The starting design is a 73-residue minibinder that rests two helices against a mostly helical patch of its target, a GNAT family N-acetyltransferase from the Parcubacteria group.

Target sequence: MEEKMTVQVSRFTTQTLRISSWREGCEVGHAYLYIMTNDLHDAPFGLVEDVFVEDQYRNQGVGHELMIKLMSLSKQAGVYKLIATSRDDGTRQSVHDWYERLGFKKYGVEFRIDIK

Starting design: GEKVEFELPVTLKDKDGNEVEKTVTVTVDKNATFDEVAEAAKAAFSKLEGLDQDSVYTGTFKAINKIYDILHQ

The predicted pose of the binder on its target:
């Protein structure tokens, strides 16, 4: 009797948090925090995406305010790690430096394939 | 509630880019939430004058995390 190989899928819930900073009734920056859970860890991990500050509000601490709130939410969710990604094509050195000043460490590499 | 006082040695930058060493004192409740630590640290760092603002913002972020982690070791 030959045993058939099968592939199974189990699904887990994630949370997406959009964090926004406001000045005079206008949104001036945002960031996204994904809280990711699976059954291999007792705690979730966090992924930071799309940190954005309007040009005219740069250098006024908006990015830091977003990251302070993002860190607060990450600790409330009990994440065991927080990952921020930024492309490594030479155009993002200031962002990489900023993350390192905040205490992030260069840890791994990102591989990307575009899906049509 | 019971308060804890943190005296943090920090290296910041003045407006000319020179390194300046400061001691920043932050007092929080021993059970402070992250947001409460954040407000206290922002208030303490805002008293500093003549410094590069980006340096102050970065120092504030690092102080918040350091204080909170100590309170919840």
């Amino acid at each position: 009797m030959e045993e058939k190989m099968t592939v199974q899928v189990s699904r887990f819930t994630t949370q997406t948090l959009r964090i926004s900073s406001w000045r005079e009734g206008c949104e001036v920056g945002h960031a996204y925090l994904y809280i990711m859970t699976n059954d291999l860890h007792d705690a979730p991990f966090g992924l930071v995406e799309d940190v954005f500050v309007e040009d005219q509000y740069r250098n006024q601490g908006v990015g830091h305010e977003l990251m302070i709130k993002l860190m607060s939410l990450s600790k409330q969710a009990g994440v065991y790690k927080l990952i921020a990604t930024s492309r490594d094509d030479g155009t993002r050195q200031s962002v990489h430096d900023w993350y390192e000043r905040l205490g992030f460490k260069k840890y791994g590499v990102e591989f990307r394939i575009d899906i049509k | 509630g019971e308060k804890v006082e943190f005296e943090l040695p920090v290296t910041l930058k003045d407006k000319d880019g020179n390194e300046v060493e400061k001691t920043v004192t932050v007092t929080v409740d021993k059970n402070a939430t992250f947001d409460e630590v954040a407000e206290a640290a922002k208030a303490a760092f805002s008293k500093l004058e003549g410094l590069d603002q980006d340096s102050v913002y970065t120092g504030t972020f690092k102080a918040i995390n350091k204080i909170y982690d100590i309170l919840h070791q």

All structures and binding outcomes here are computational estimates, and none has been measured.

On the binder's first helix, Phe34 lies against target Ile68, Met71, Ser72 and Lys75, while Asp35 pairs with target Lys69. The second helix presents Tyr57, Thr58, Phe61, Ile64 and Tyr68, flanked by salt bridges from Asp54 to target Arg101 and from Asp69 to target Lys75. Every substitution is in the binder, and each mutant is compared with the parent sequence, the best design so far.

What happens when Tyr57 to Phe is combined with Lys62 to Asp?

Result: The mutant ranks far worse, with no reliable placement on the target. Phe lacks the hydroxyl that Tyr57 can use for its hydrogen bond to the target's Gln60 backbone, and Asp reverses a charge that only grazes target Arg101. Either substitution could be responsible.

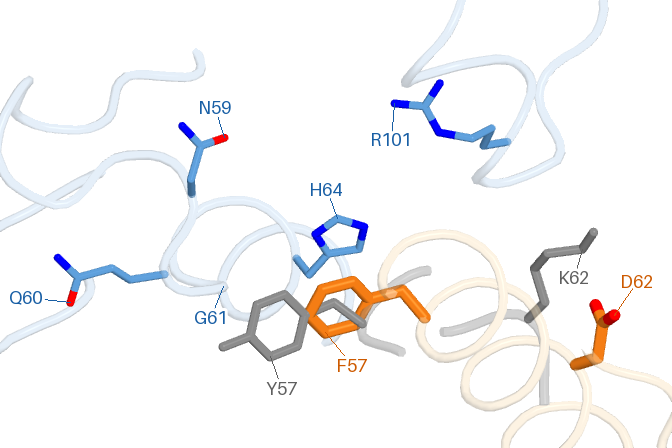
Tyr57 to Phe and Lys62 to Asp, with old side chains gray, new ones orange, and target Asn59, Gln60, Gly61, His64 and Arg101 blue. These views use one predicted model apiece and draw its polar contacts as dashes; the description keeps to bonds found in a majority of the models.

How does Asp35 to Ser, on the first helix, fare?

Result: The predicted loss is large, and the binder's position becomes uncertain. Asp35 forms a salt bridge with target Lys69 and a hydrogen bond to target Ser72. Short, neutral serine probably cannot replace that charge pairing.

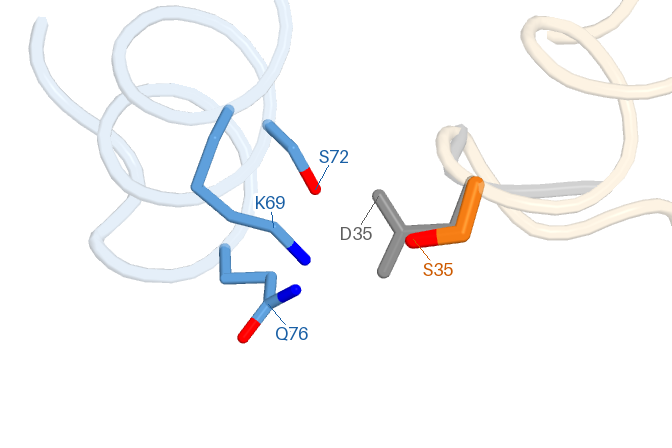
Asp35 to Ser, overlaid on the parent's pose beside target Lys69, Ser72 and Gln76.

What does Thr58 to Ala do on the second helix?

Result: This mutant is predicted to bind far worse and has no dependable bound structure. Thr58 hydrogen-bonds to target His64 and leans against target Arg101. Alanine removes both the hydroxyl and some bulk, and either may matter.

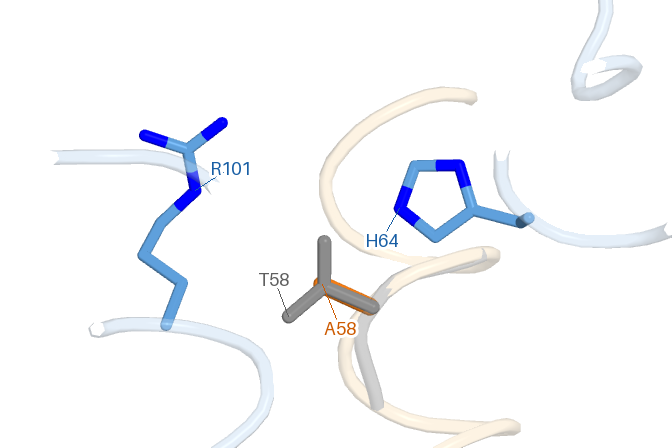
Thr58 to Ala, overlaid on the parent's pose near target His64 and Arg101.

What follows from Tyr57 to Val together with Phe61 to Leu?

Result: The predicted effect is strongly negative. In the parent sequence, Tyr57 covers target Gln60, Gly61 and His64, while Phe61 sits among target Met67, Ile68, Met71 and Leu102. With both rings gone, no convincing complex emerges, though this pair cannot separate their contributions.

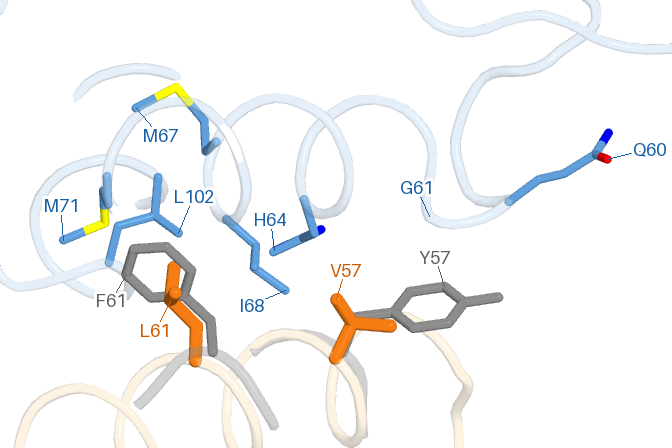
Tyr57 to Val and Phe61 to Leu, with target residues including Gln60, His64, Met67 and Leu102.

How does the design respond to Asp69 to Ala?

Result: It ranks far worse, and its docking is unresolved. Alanine cannot keep the salt bridge to target Lys75, which suggests that this charge pair helps secure the end of the second helix.

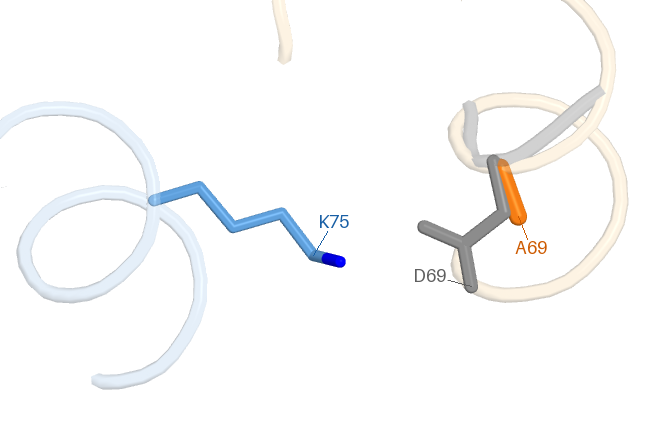
Asp69 to Ala, overlaid on the parent's pose beside target Lys75.

What about Phe61 to Leu alone?

Result: It brings a large predicted loss, with no trustworthy placement. Leucine is still hydrophobic, but it probably fills the space among target Met67, Ile68, Met71 and Leu102 less well than the broad, flat ring.

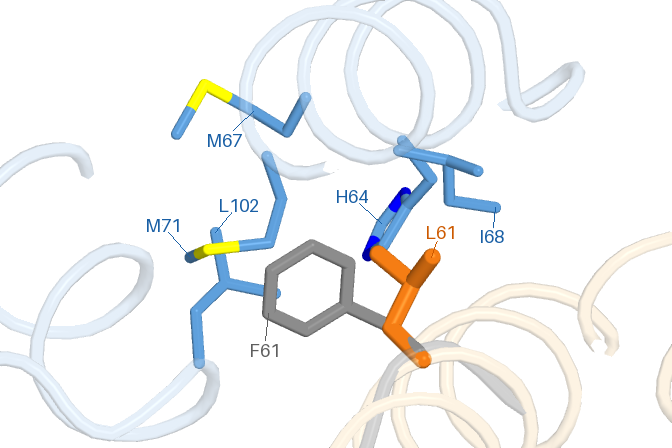
Phe61 to Leu, overlaid on the parent's pose among target His64, Met67, Ile68, Met71 and Leu102.

Where does Ile64 to Met rank?

Result: It ranks worse. Both side chains touch target Ile68, but elsewhere binder Lys62 gains contact with target Leu102 and binder Thr58 loses its hydrogen bond to target His64. The longer methionine may shift how the helix sits.

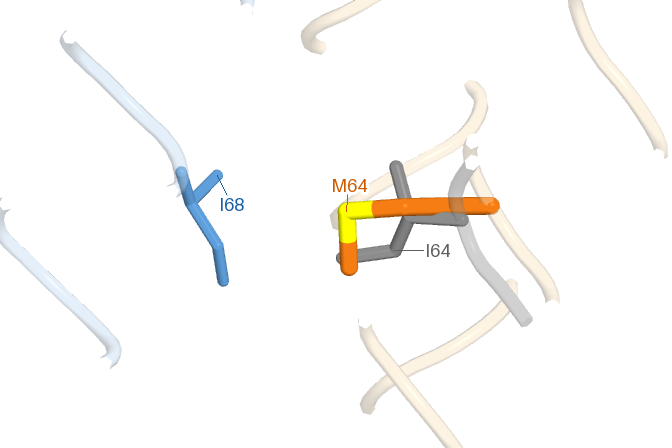
Ile64 to Met beside target Ile68.

What is the effect of Asp54 to Glu?

Result: The predicted effect is positive, and this mutant becomes the parent sequence. Either acid forms a salt bridge with target Arg101, so the contacts alone do not explain the gain. Glutamate's extra methylene may allow a more comfortable geometry.

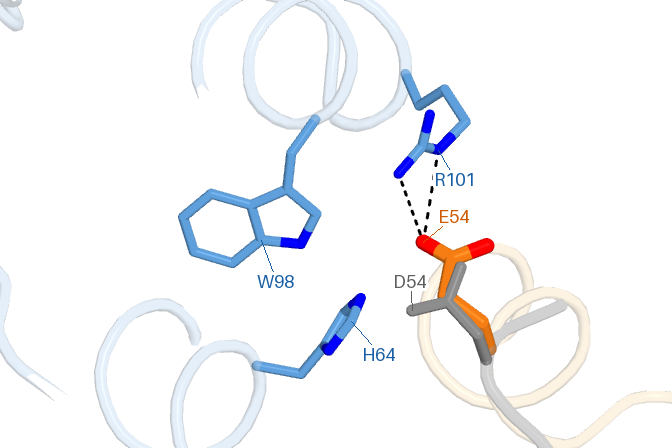
Asp54 to Glu near target His64, Trp98 and Arg101.

How do Glu54 to Lys and Thr58 to Val fare together?

Result: The mutant is predicted to bind far worse and cannot be placed reliably. Lysine puts a positive charge where an acid pairs with target Arg101, and valine lacks a hydroxyl to bond with target His64. Both are plausible causes.

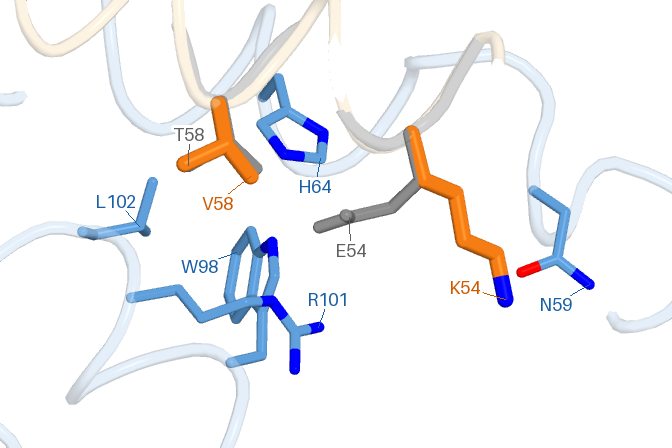
Glu54 to Lys and Thr58 to Val, overlaid on the parent's pose near target residues including His64, Trp98 and Arg101.

What comes of Ile64 to Leu?

Result: There is a predicted loss. Contact with target Ile68 persists, leaving no obvious explanation. Since methionine also ranks worse here, isoleucine's branching close to the backbone may fit best.

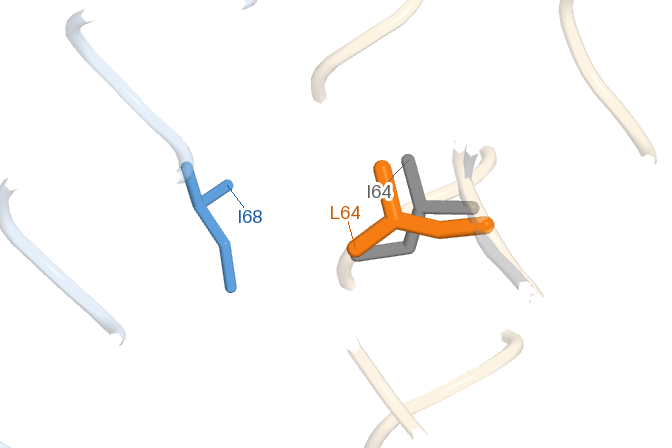
Ile64 to Leu beside target Ile68.

How does Tyr68 to Gln compare with the parent sequence?

Result: It ranks far worse, with no well-defined bound arrangement. The binder's Tyr68 lies along target Lys75. A ring offers a broad surface to lysine's hydrocarbon stem, which flexible, polar glutamine probably cannot match.

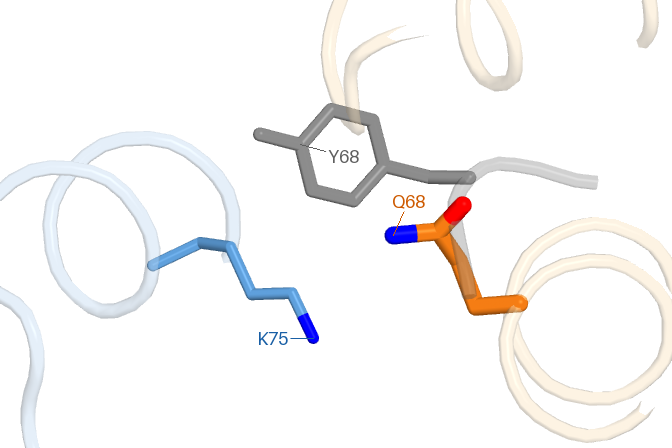
Tyr68 to Gln beside target Lys75.

What does Asn65 to Met do on the second helix?

Result: It gives a predicted gain and is carried forward with Glu54. Asn65 only brushes target Met71 and Lys75, whereas methionine settles against both. Binder Phe61 loses contact with target Met71, but the new nonpolar packing appears to outweigh that.

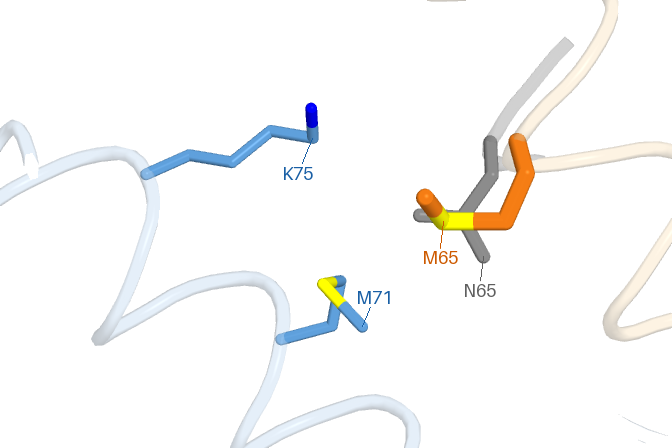
Asn65 to Met beside target Met71 and Lys75.

On the first helix, what happens with Phe34 to Tyr?

Result: The predicted effect is strongly negative. The ring still meets target Ile68, Met71, Ser72 and Lys75, although binder Met65 loses contact with that lysine. This hardly explains so large a loss; perhaps the added hydroxyl is awkward to accommodate.

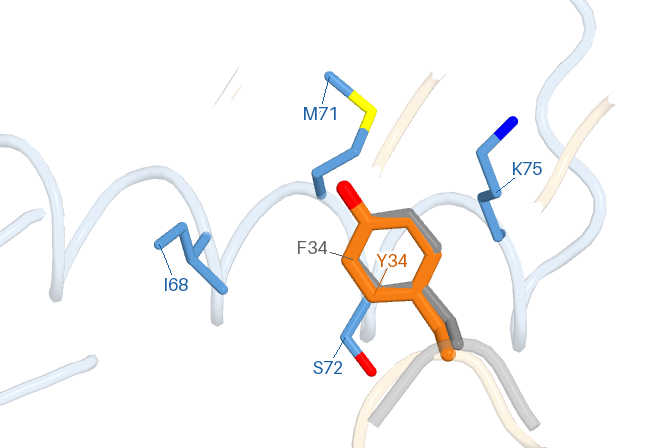
Phe34 to Tyr among target Ile68, Met71, Ser72 and Lys75.

What follows when Thr11 to Pro accompanies Thr58 to Asp?

Result: The mutant ranks better, and both substitutions enter the parent sequence. Asp58 keeps the hydrogen bond to target His64 and the packing against target Arg101, and adds a salt bridge to that arginine, while binder Met65 loses contact with target Lys75. Position 11, on the binder's first strand, has no steady target contact before or after. The new bridge is the likelier cause, but neither substitution is tested alone.

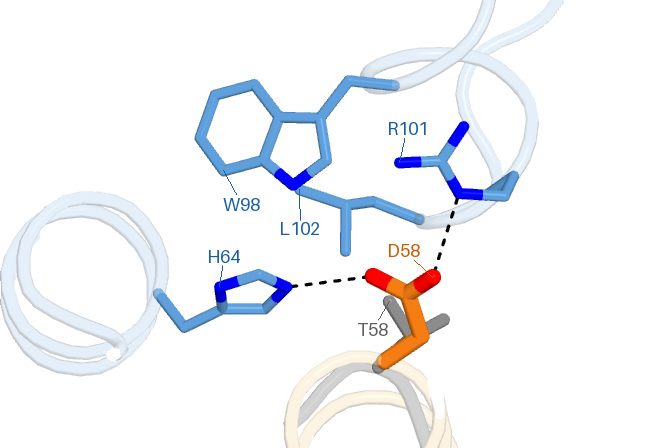
Thr58 to Asp near target His64, Trp98, Arg101 and Leu102.

How does Phe34 to Glu fare?

Result: It is predicted to bind worse. Glutamate hydrogen-bonds to target Ser72 and Gln76 but gives up the ring's packing against target Ile68, Met71 and Lys75. Binder Asp35 also loses its bond to target Ser72, while binder Lys62 gains one to the target's Arg101 backbone. The new polar contacts apparently do not repay these losses.

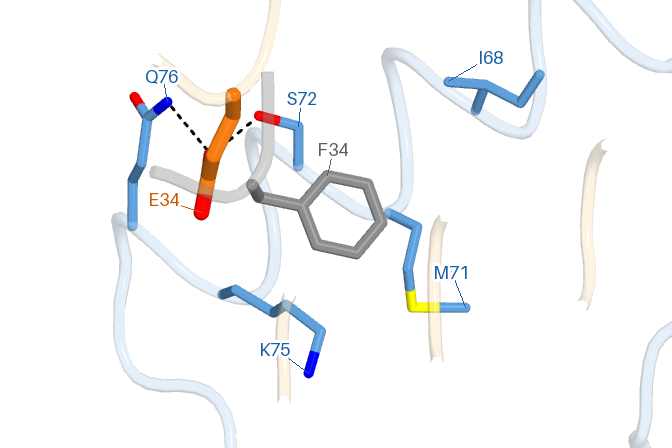
Phe34 to Glu among target Ile68, Met71, Ser72, Lys75 and Gln76.

What about Phe34 to Thr with Phe61 to Met?

Result: The predicted loss is large, and no credible complex is found. In the parent sequence both rings touch target Ile68 and its hydrophobic neighbours. Replacing them probably disrupts that shared packing, though each substitution's share is unknown.

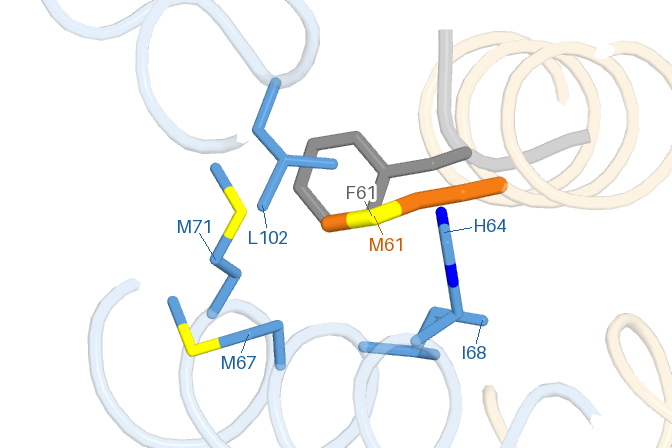
Phe61 to Met among target His64, Met67, Ile68, Met71 and Leu102.

Where does Tyr57 to Glu rank?

Result: It ranks worse. Glutamate still touches target Gly61 and His64 but loses both the packing and the backbone hydrogen bond at target Gln60. Binder Met65 regains contact with target Lys75, seemingly too little to offset the reduced hold on the target's loop.

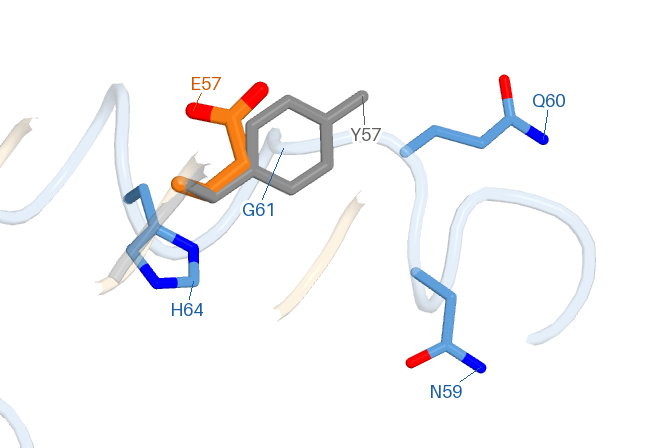
Tyr57 to Glu near target Asn59, Gln60, Gly61 and His64.

What is the effect of Asp58 to Glu?

Result: The predicted effect is negative. Glu58 keeps the salt bridge to target Arg101 but touches target His64 without a hydrogen bond, and binder Glu54 loses its own bridge to the arginine. The longer acid may overshoot the histidine and compete with its neighbour.

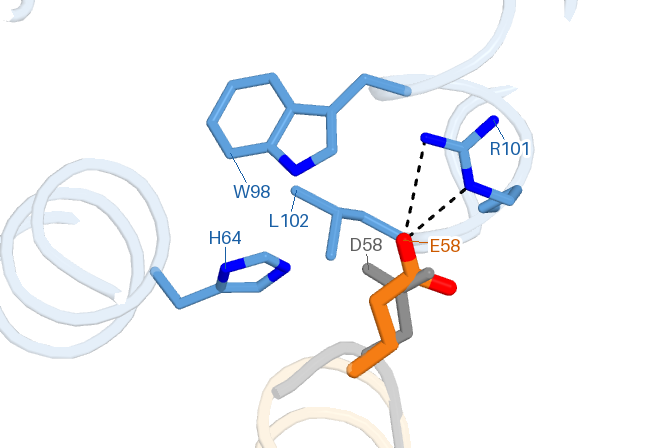
Asp58 to Glu near target His64, Trp98, Arg101 and Leu102.

The best design overall carries Thr11 to Pro, Asp54 to Glu, Thr58 to Asp and Asn65 to Met. It ranks far better than the start, and its interface is predicted with confidence.

Final design: GEKVEFELPVPLKDKDGNEVEKTVTVTVDKNATFDEVAEAAKAAFSKLEGLDQESVYDGTFKAIMKIYDILHQ

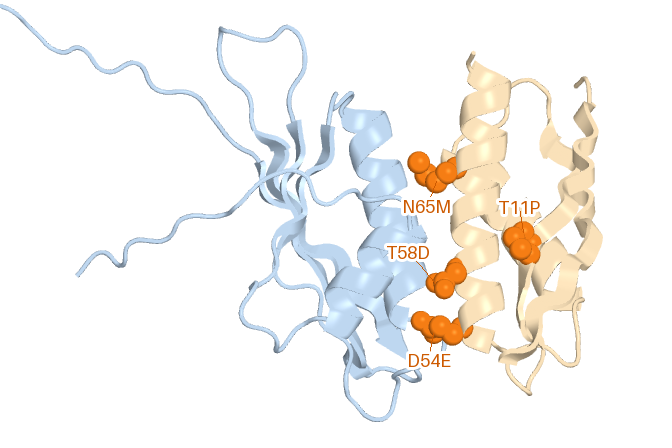
The whole final complex, with the target pale blue, the binder pale orange and side chains that differ from the start as orange spheres.

For this target, the predictions favor a hydrophobic centre bordered by acids. Binder Phe34, Phe61 and Ile64 gather around target Ile68, with binder Met65 against target Met71. Tyrosine suits binder position 57, at the target's Gln60 loop, and position 68, along target Lys75. Binder Asp35 and Asp69 pair with target Lys69 and Lys75. Around target Arg101, length appears to matter as well as charge: the binder does best with glutamate at 54 and aspartate at 58, where it also bonds to target His64.

The predictions argue against neutralizing the acids at binder positions 35 and 69, replacing the interface rings with nonaromatic side chains, or giving up the hydrogen bond at 58. They also disfavor some seemingly conservative substitutions, including Phe34 to Tyr and Ile64 to Leu.